# Designing a minibinder for a Knr4/Smi1-like protein

The target is a Knr4/Smi1-like domain-containing protein, and the sequence here may cover just one domain of it.

Target sequence: MINELNTLIEKNINDGAEINIGQPVSFQTIEKAEILLGVRFPKSYILFLEKFGTIEIDGRSFAGLEPEQVNITGDVVSYTKYLRVDEGLPDQYIALDFQNGDYILCIDTSKFNDLQEAPLVLIDPVTKESSLVSGSFMDYLIDYLKG

Starting binder, 74 residues: MFNFRPGASLKAKVRALKKELKVLLKAFKDPEIVARIEAELDEFADVDPDDEEAMQRRRNFLVENIRFLIPNMR

Here is the predicted structure of the unmutated complex.
């Protein structure tokens, strides 16, 4: 999965994409983020955080973590907590992106499967209706880059 | 409070918006919604990629009206 992700990132850059990658994040920092949000992170999101921390593709950021600092502006902890307050986002969701104010891209931690993965959904910020977009964070990111 | 990076080029922003439309196609399977989203993707294909002003107008219009593609948002 990580090798495929790296190959797709290189292909997108060669095709003219503007991609910014963060820094690897320790397991201890990730565990702190889980505690602060009161949820468990799925396996492929943890792997993404450990290897990349964050990624921005063509001006779109998918919330992640910085090394050694948690609950700072723009990271997944602060972003999710902000949306819980401002948009009433239910507590089971990890918020990754809120493009143009239309839909909140989230990991639904209430629906872990046997592989320790949780699905990605679009949440309507008004109705809170959930629409499935992927079975895991890694599958979502790979498909997003294949695009 | 959370903003996308202001330094992204128009071409990057258009690529990102096209990918957002494709993500919506994964989420919403109603044939009428699918047809509306596919029509928006086709509209981008008809815009001259070197006509920056036309591309900017097309993107701005879609960004402001994306909620109208899906019935629950009107």
């Amino acid at each position: 999965m990580i090798n495929e992700l790296n190959t797709l990132i290189e292909k997108n850059i060669n095709d003219g994409a503007e991609i910014n990658i963060g820094q690897p994040v320790s397991f201890q920092t990730i565990e702190k983020a889980e505690i602060l949000l009161g949820v468990r992170f799925p396996k492929s999101y943890i792997l993404f955080l450990e290897k990349f921390g964050t990624i921005e593709i063509d001006g779109r950021s998918f919330a992640g973590l910085e090394p050694e600092q948690v609950n700072i502006t723009g990271d997944v902890v602060s972003y999710t907590k902000y949306l819980r307050v401002d948009e009433g986002l239910p507590d089971q969701y990890i918020a990754l992106d809120f493009q143009n104010g239309d839909y909140i891209l989230c990991i639904d931690t209430s629906k872990f499967n046997d592989l320790q993965e949780a699905p990605l959904v679009l949440i309507d910020p008004v109705t809170k209706e959930s629409s499935l977009v992927s079975g895991s964070f890694m599958d979502y990111l790979i498909d997003y880059l294949k695009g | 409070m959370f903003n996308f990076r202001p330094g992204a080029s128009l071409k990057a922003k258009v690529r990102a918006l096209k990918k957002e439309l494709k993500v919506l196609l994964k989420a919403f399977k109603d044939p009428e919604i699918v047809a509306r989203i596919e029509a928006e993707l086709d509209e981008f294909a008809d815009v001259d990629p070197d006509d920056e002003e036309a591309m900017q107008r097309r993107r701005n219009f879609l960004v402001e009206n994306i909620r109208f593609l899906i019935p629950n948002m009107r």

The target's site is rich in acids, including E18, E56, D58, D102 and D143, with the basic R60 among them. Strand residues Y103, L122 and V133 and helical Y140 and Y144 offer nonpolar surface. The binder meets this site with its N-terminal loop and helices 1 and 3.

All structures here are model-generated, and all binding effects are predictions from scoring them, not measurements. Each variant is built on the incumbent, the best design so far, and compared with it.

## I66->N and M73->L

What happens with an amide in helix 3 and a leucine in the tail? The modelled interaction gets weaker. I66 lay against target D102, whereas N66 and L73 only graze target N100. The binder shifts, and its K19 loses a hydrogen bond to the backbone of target Y144.

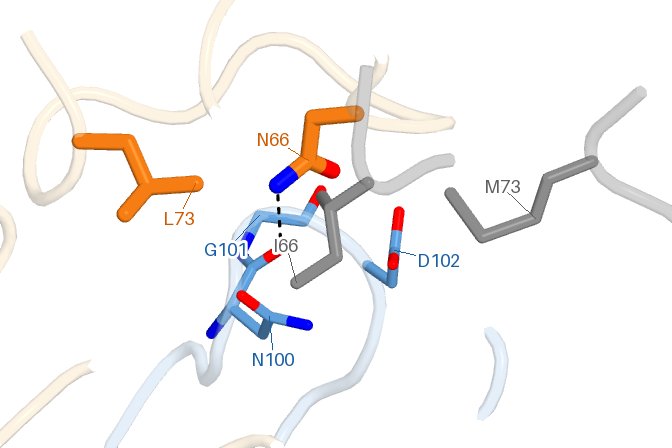
I66->N and M73->L near target N100 and D102, with old side chains gray, new ones orange and target residues blue. Here and below, any dashes link polar atoms that lie close in one sampled model; the text goes by what most predictions agree on, which may be fewer bonds.

## F4->Y, F28->E, R67->H and I70->W

How does the binder take changes in two loops and helix 3? This variant underperforms in silico. Y4 keeps target R60 but leaves G59. Binder F28 and I70 both rested on target Y103, and R67 on D102, yet none of their replacements holds a steady contact. Losing nonpolar cover over Y103 is a plausible cost.

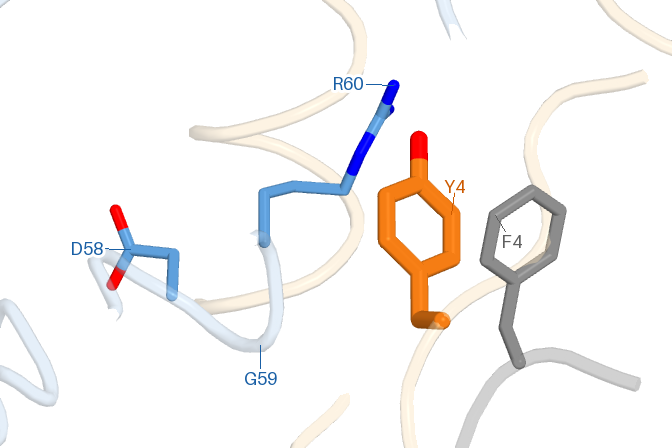
F4->Y beside target D58, G59 and R60.

## R5->D, A12->V, F28->D and I66->V

What about two aspartates and two valines? They are predicted to destabilize the complex severely, and no reliable binding arrangement emerges. R5 had formed a salt bridge with target E56, which an aspartate would probably repel. F28 also gives up the ring that covered target Y103, so the cause may be shared.

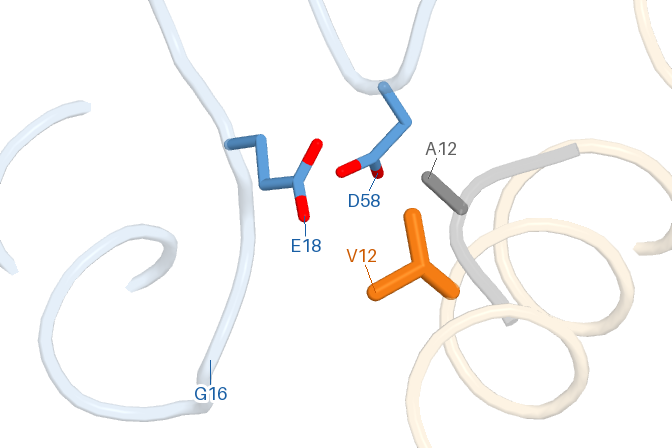
A12->V near target G16, E18 and D58.

## K13->H and K19->E

Can helix 1 exchange two of its lysines? The pair is expected to reduce affinity sharply, leaving the binder's placement uncertain. K13 only brushed target D58, but K19 lay on target Y144 and hydrogen-bonded to its backbone. Glutamate cannot donate that bond and adds negative charge to an acidic site, making it the likelier cause.

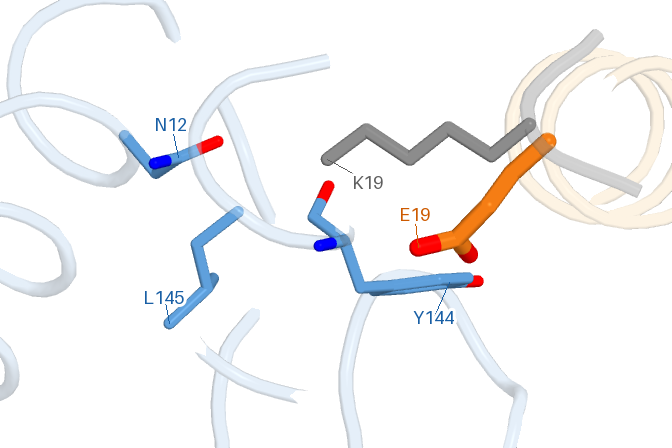
K19->E near target N12, Y144 and L145.

## I66->D and M73->F

How do an acid in helix 3 and an aromatic in the tail fare? The modelled interaction weakens. F73 reaches target Y103, which M73 did not, but D66 loses the contact I66 had with target D102. As with N66, the binder moves and its K19 loses the bond to target Y144, hinting that a nonpolar residue 66 helps seat it.

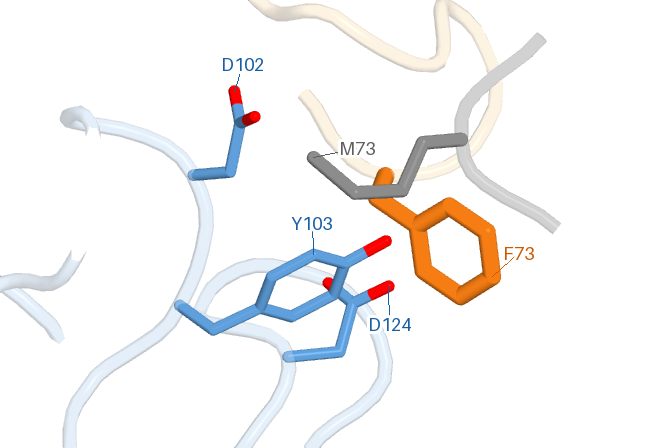
M73->F near target D102, Y103 and D124.

## L24->E and A27->V

What follows from an acid and a larger nonpolar residue late in helix 1? The variant underperforms in silico. E24 trades the leucine's contact with target Y103 for L122 and a salt bridge to R60, while V27 adds target V133. However, the binder shifts, and its K19 and K22 lose backbone hydrogen bonds to target Y144 and G147. The local gains apparently do not cover these losses.

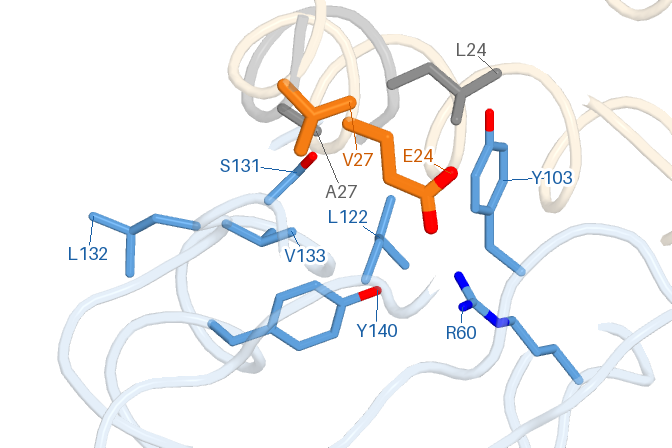
L24->E and A27->V among target R60, Y103, L122 and V133.

## A8->V and R67->H

What do a valine in the N-terminal loop and a histidine in helix 3 bring? They are expected to enhance affinity greatly, and this variant becomes the incumbent. A8 hardly reached the target, whereas V8 sits on G59, where the lack of a side chain leaves room for close approach. H67 stays against target D102 and adds a hydrogen bond to it.

The binder also resettles. Its R5 gains a salt bridge to target E18, and its K19 gives up the bond to target Y144 but gains L145 and G147. This variant alone cannot separate the two substitutions.

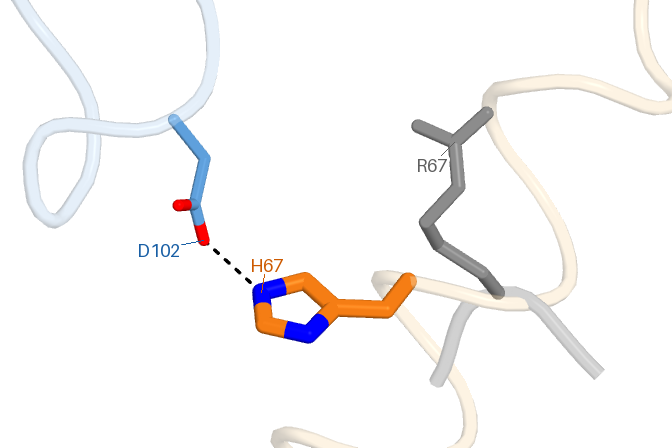
R67->H beside target D102.

## E43->Q and H67->R

Does it matter if arginine returns and helix 2 loses a charge? Predicted affinity is about the same, and the incumbent stays. Residue 43 has no lasting target contact in either form. R67 replaces the histidine's hydrogen bond to target D102 with a salt bridge. Either residue seems to serve, which points to V8 as the likelier source of the previous gain.

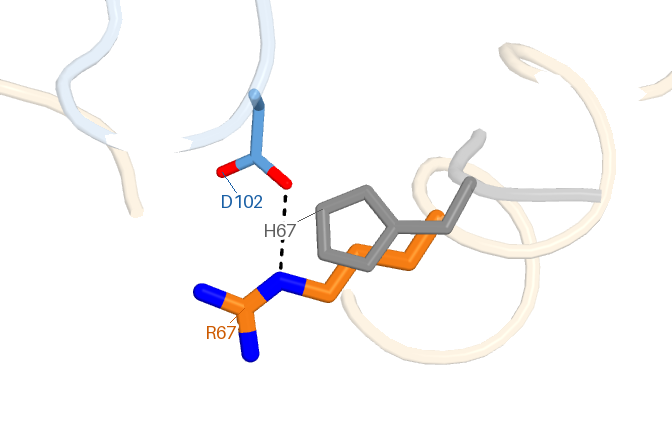
H67->R beside target D102.

## K18->H, I33->V, D42->E and H67->R

And if that arginine comes with changes in helices 1 and 2? The modelled interaction gets stronger, and all four substitutions pass into the new incumbent. R67 again pairs with target D102, while binder M1 and F2 gain contacts with target D102 and Q99, respectively. H18 only skims target G147, as K18 did, and residues 33 and 42 stay off the interface. Since R67 brought no gain before, the contacts do not show which substitution helps.

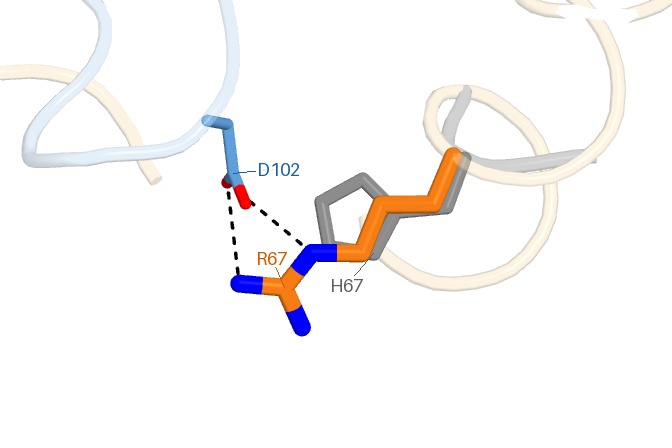
H67->R and target D102.

## F4->L, K26->R, A27->E and I70->A

How do smaller side chains at 4 and 70 combine with changes to charged residues in helix 1? They are predicted to destabilize the complex. L4 loses target G59, and A70 loses target L122, which I70 covers in the incumbent. R26 keeps the salt bridge to target D143 and adds backbone hydrogen bonds. But E27 puts a like charge near that aspartate, where A27 had rested on target V133. Repulsion and thinner packing could both contribute.

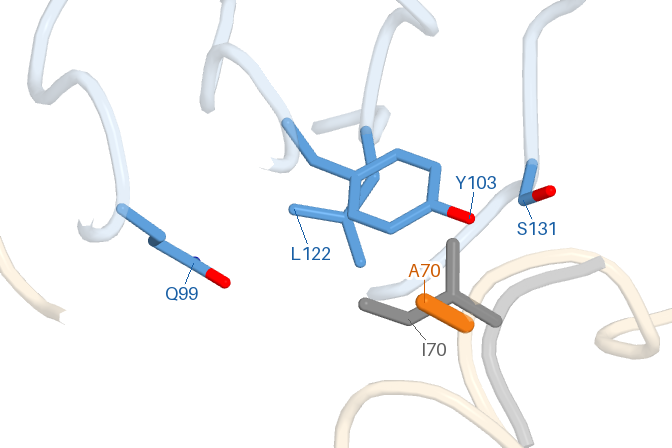
I70->A near target Q99, Y103, L122 and S131.

## F4->Y, R5->L, R15->M and E20->K

What if two arginines turn nonpolar and a glutamate reverses charge, alongside a tyrosine at 4? The modelled interaction gets much weaker. Binder R5, R15 and E20 formed salt bridges with target E56, D58 and R60, respectively, and all are lost. M15 still touches D58 but cannot balance its charge, and K20 lies against target Q99. Y4 leaves target G59 and R60 as the binder shifts. Charge pairing appears important here.

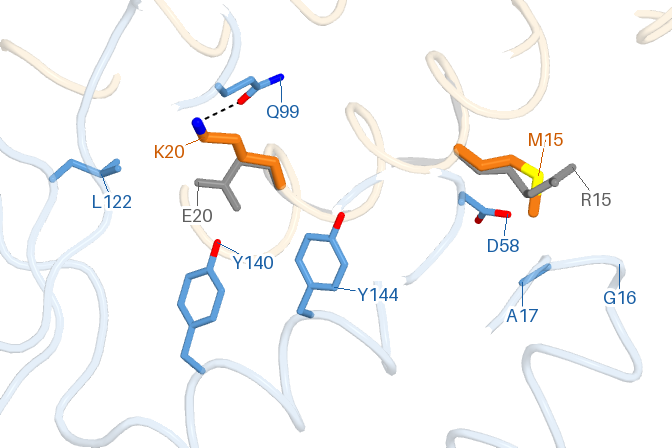
R15->M and E20->K near target D58, Q99, Y140 and Y144.

## V8->K, R15->Q, K19->E and I70->K

Can lysines stand in for two nonpolar residues while helix 1 becomes more acidic? This variant underperforms badly in silico, with no dependable docked structure. It replaces the side chains that lay on target G59, paired with D58, ran along Y144 and covered Y103 and L122. Both variants carrying E19 lack a clear placement, though neither isolates it.

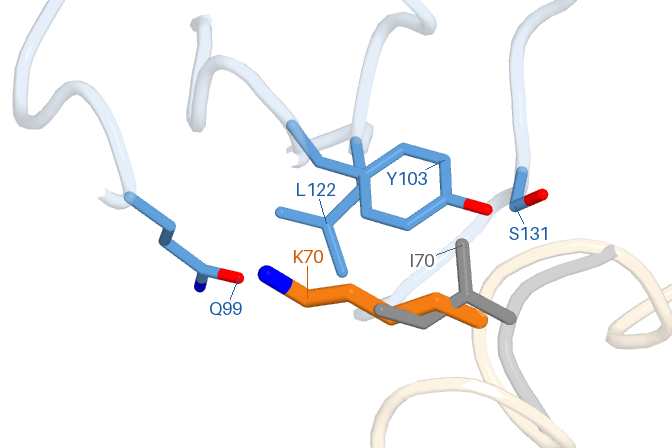
I70->K near target Y103, L122 and S131.

## A12->V, R15->G, A27->L and I70->V

What comes of resizing three nonpolar residues and putting glycine in helix 1? The set is expected to reduce affinity greatly. V12, L27 and V70 keep their predecessors' target partners. G15, however, loses the salt bridge to target D58 and the hydrogen bond to the G16 backbone. Glycine also tends to loosen helices, so it is the leading suspect.

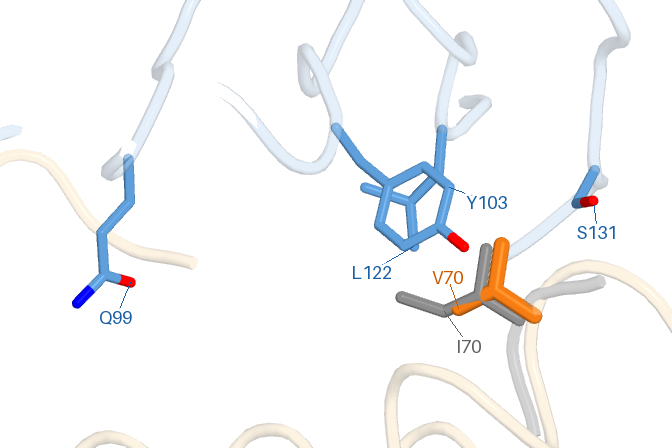
I70->V near target Y103, L122 and S131.

## F4->L, K19->R, L24->N and P71->L

How do two new leucines fare with an arginine and an amide in helix 1? They are predicted to destabilize the complex. L4 keeps its partners this time, and residue 71 remains marginal. R19 gains a salt bridge to target D58 but leaves L145 and G147. N24 gives up the leucine's close fit on target V133, a surface that probably suits a nonpolar partner better.

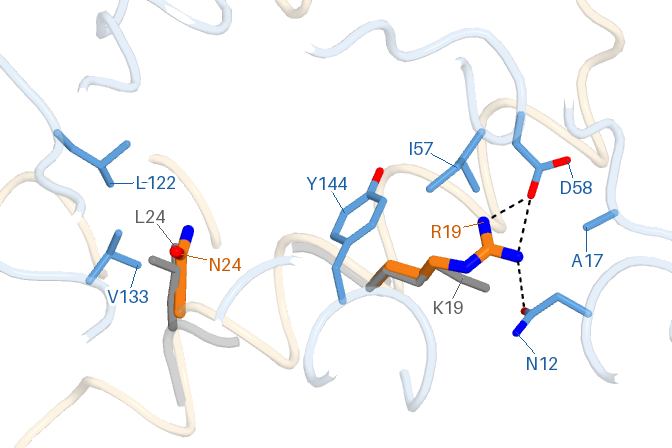
K19->R and L24->N near target N12, D58, V133 and Y144.

## H18->S, E20->Q, A27->L and M73->R

What happens with three substitutions along helix 1 and an arginine in the tail? The modelled interaction weakens markedly. L27 stays on target V133, and S18 and R73 lose only faint contacts. Q20 is nearly the shape of glutamate but is uncharged, and it loses both the salt bridge to target R60 and the hydrogen bond to Y140. Binder F2 and F4 also leave R60, suggesting that E20 helps organize this region.

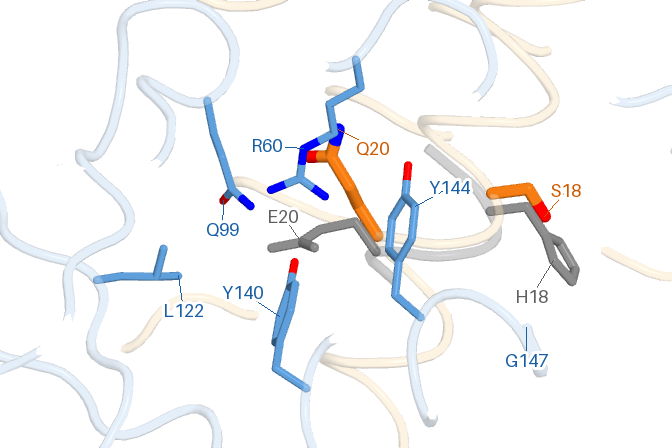
E20->Q and H18->S near target R60, Y140, Y144 and G147.

## R5->Q and I70->R

What if the loop gives up an arginine and helix 3 gains one? The variant underperforms in silico. Q5 keeps the backbone hydrogen bond with target G59 but loses the salt bridge to E56. R70 still covers target Y103 and L122 and adds bonds to Q99 and D102, but loses the backbone bond to S131. Binder L24 also leaves target V133, and the new polar contacts apparently fall short of compensating.

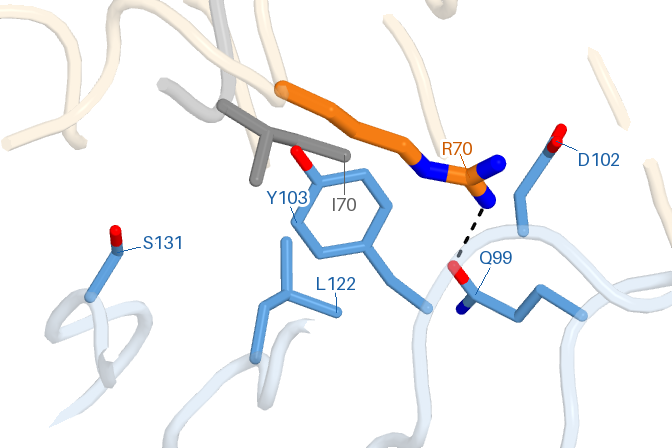
I70->R among target Q99, D102, Y103 and L122.

## What this target wants

The best design carries A8->V, K18->H, I33->V and D42->E, with R67 restored. It far outperforms the starting binder in silico, and its interface is modelled with confidence.

Final binder: MFNFRPGVSLKAKVRALHKELKVLLKAFKDPEVVARIEAELEEFADVDPDDEEAMQRRRNFLVENIRFLIPNMR

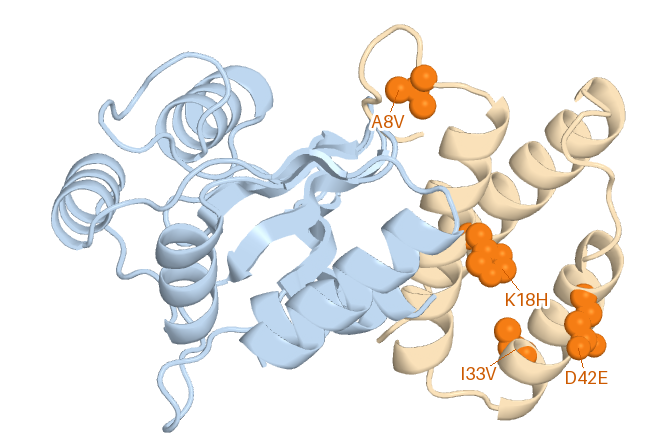
The whole final complex, with the target pale blue, the binder pale orange and side chains that differ from the start as orange spheres.

Every variant combines substitutions, so preferences at single positions are inferences. The predictions favor complementary charges: binder R5 against target E56, R15 against D58, E20 against R60, and a basic residue 26 against D143. Either arginine or histidine at binder position 67 suits target D102. Binder K19 fits along target Y144, L145 and G147 while hydrogen-bonding to N12.

They also favor nonpolar packing between those pairs: binder F4 and V8 over target G59, V23 on Y140 and Y144, L24 and A27 on V133, and I70 on Y103 and L122.

The predictions argue against removing the charge at binder positions 5, 15 or 20, placing acids at 19, 27 or 28, and putting polar residues at 24 or 66. They give no support to trading established contacts for a new salt bridge, as the variants with E24, R19 and R70 all show.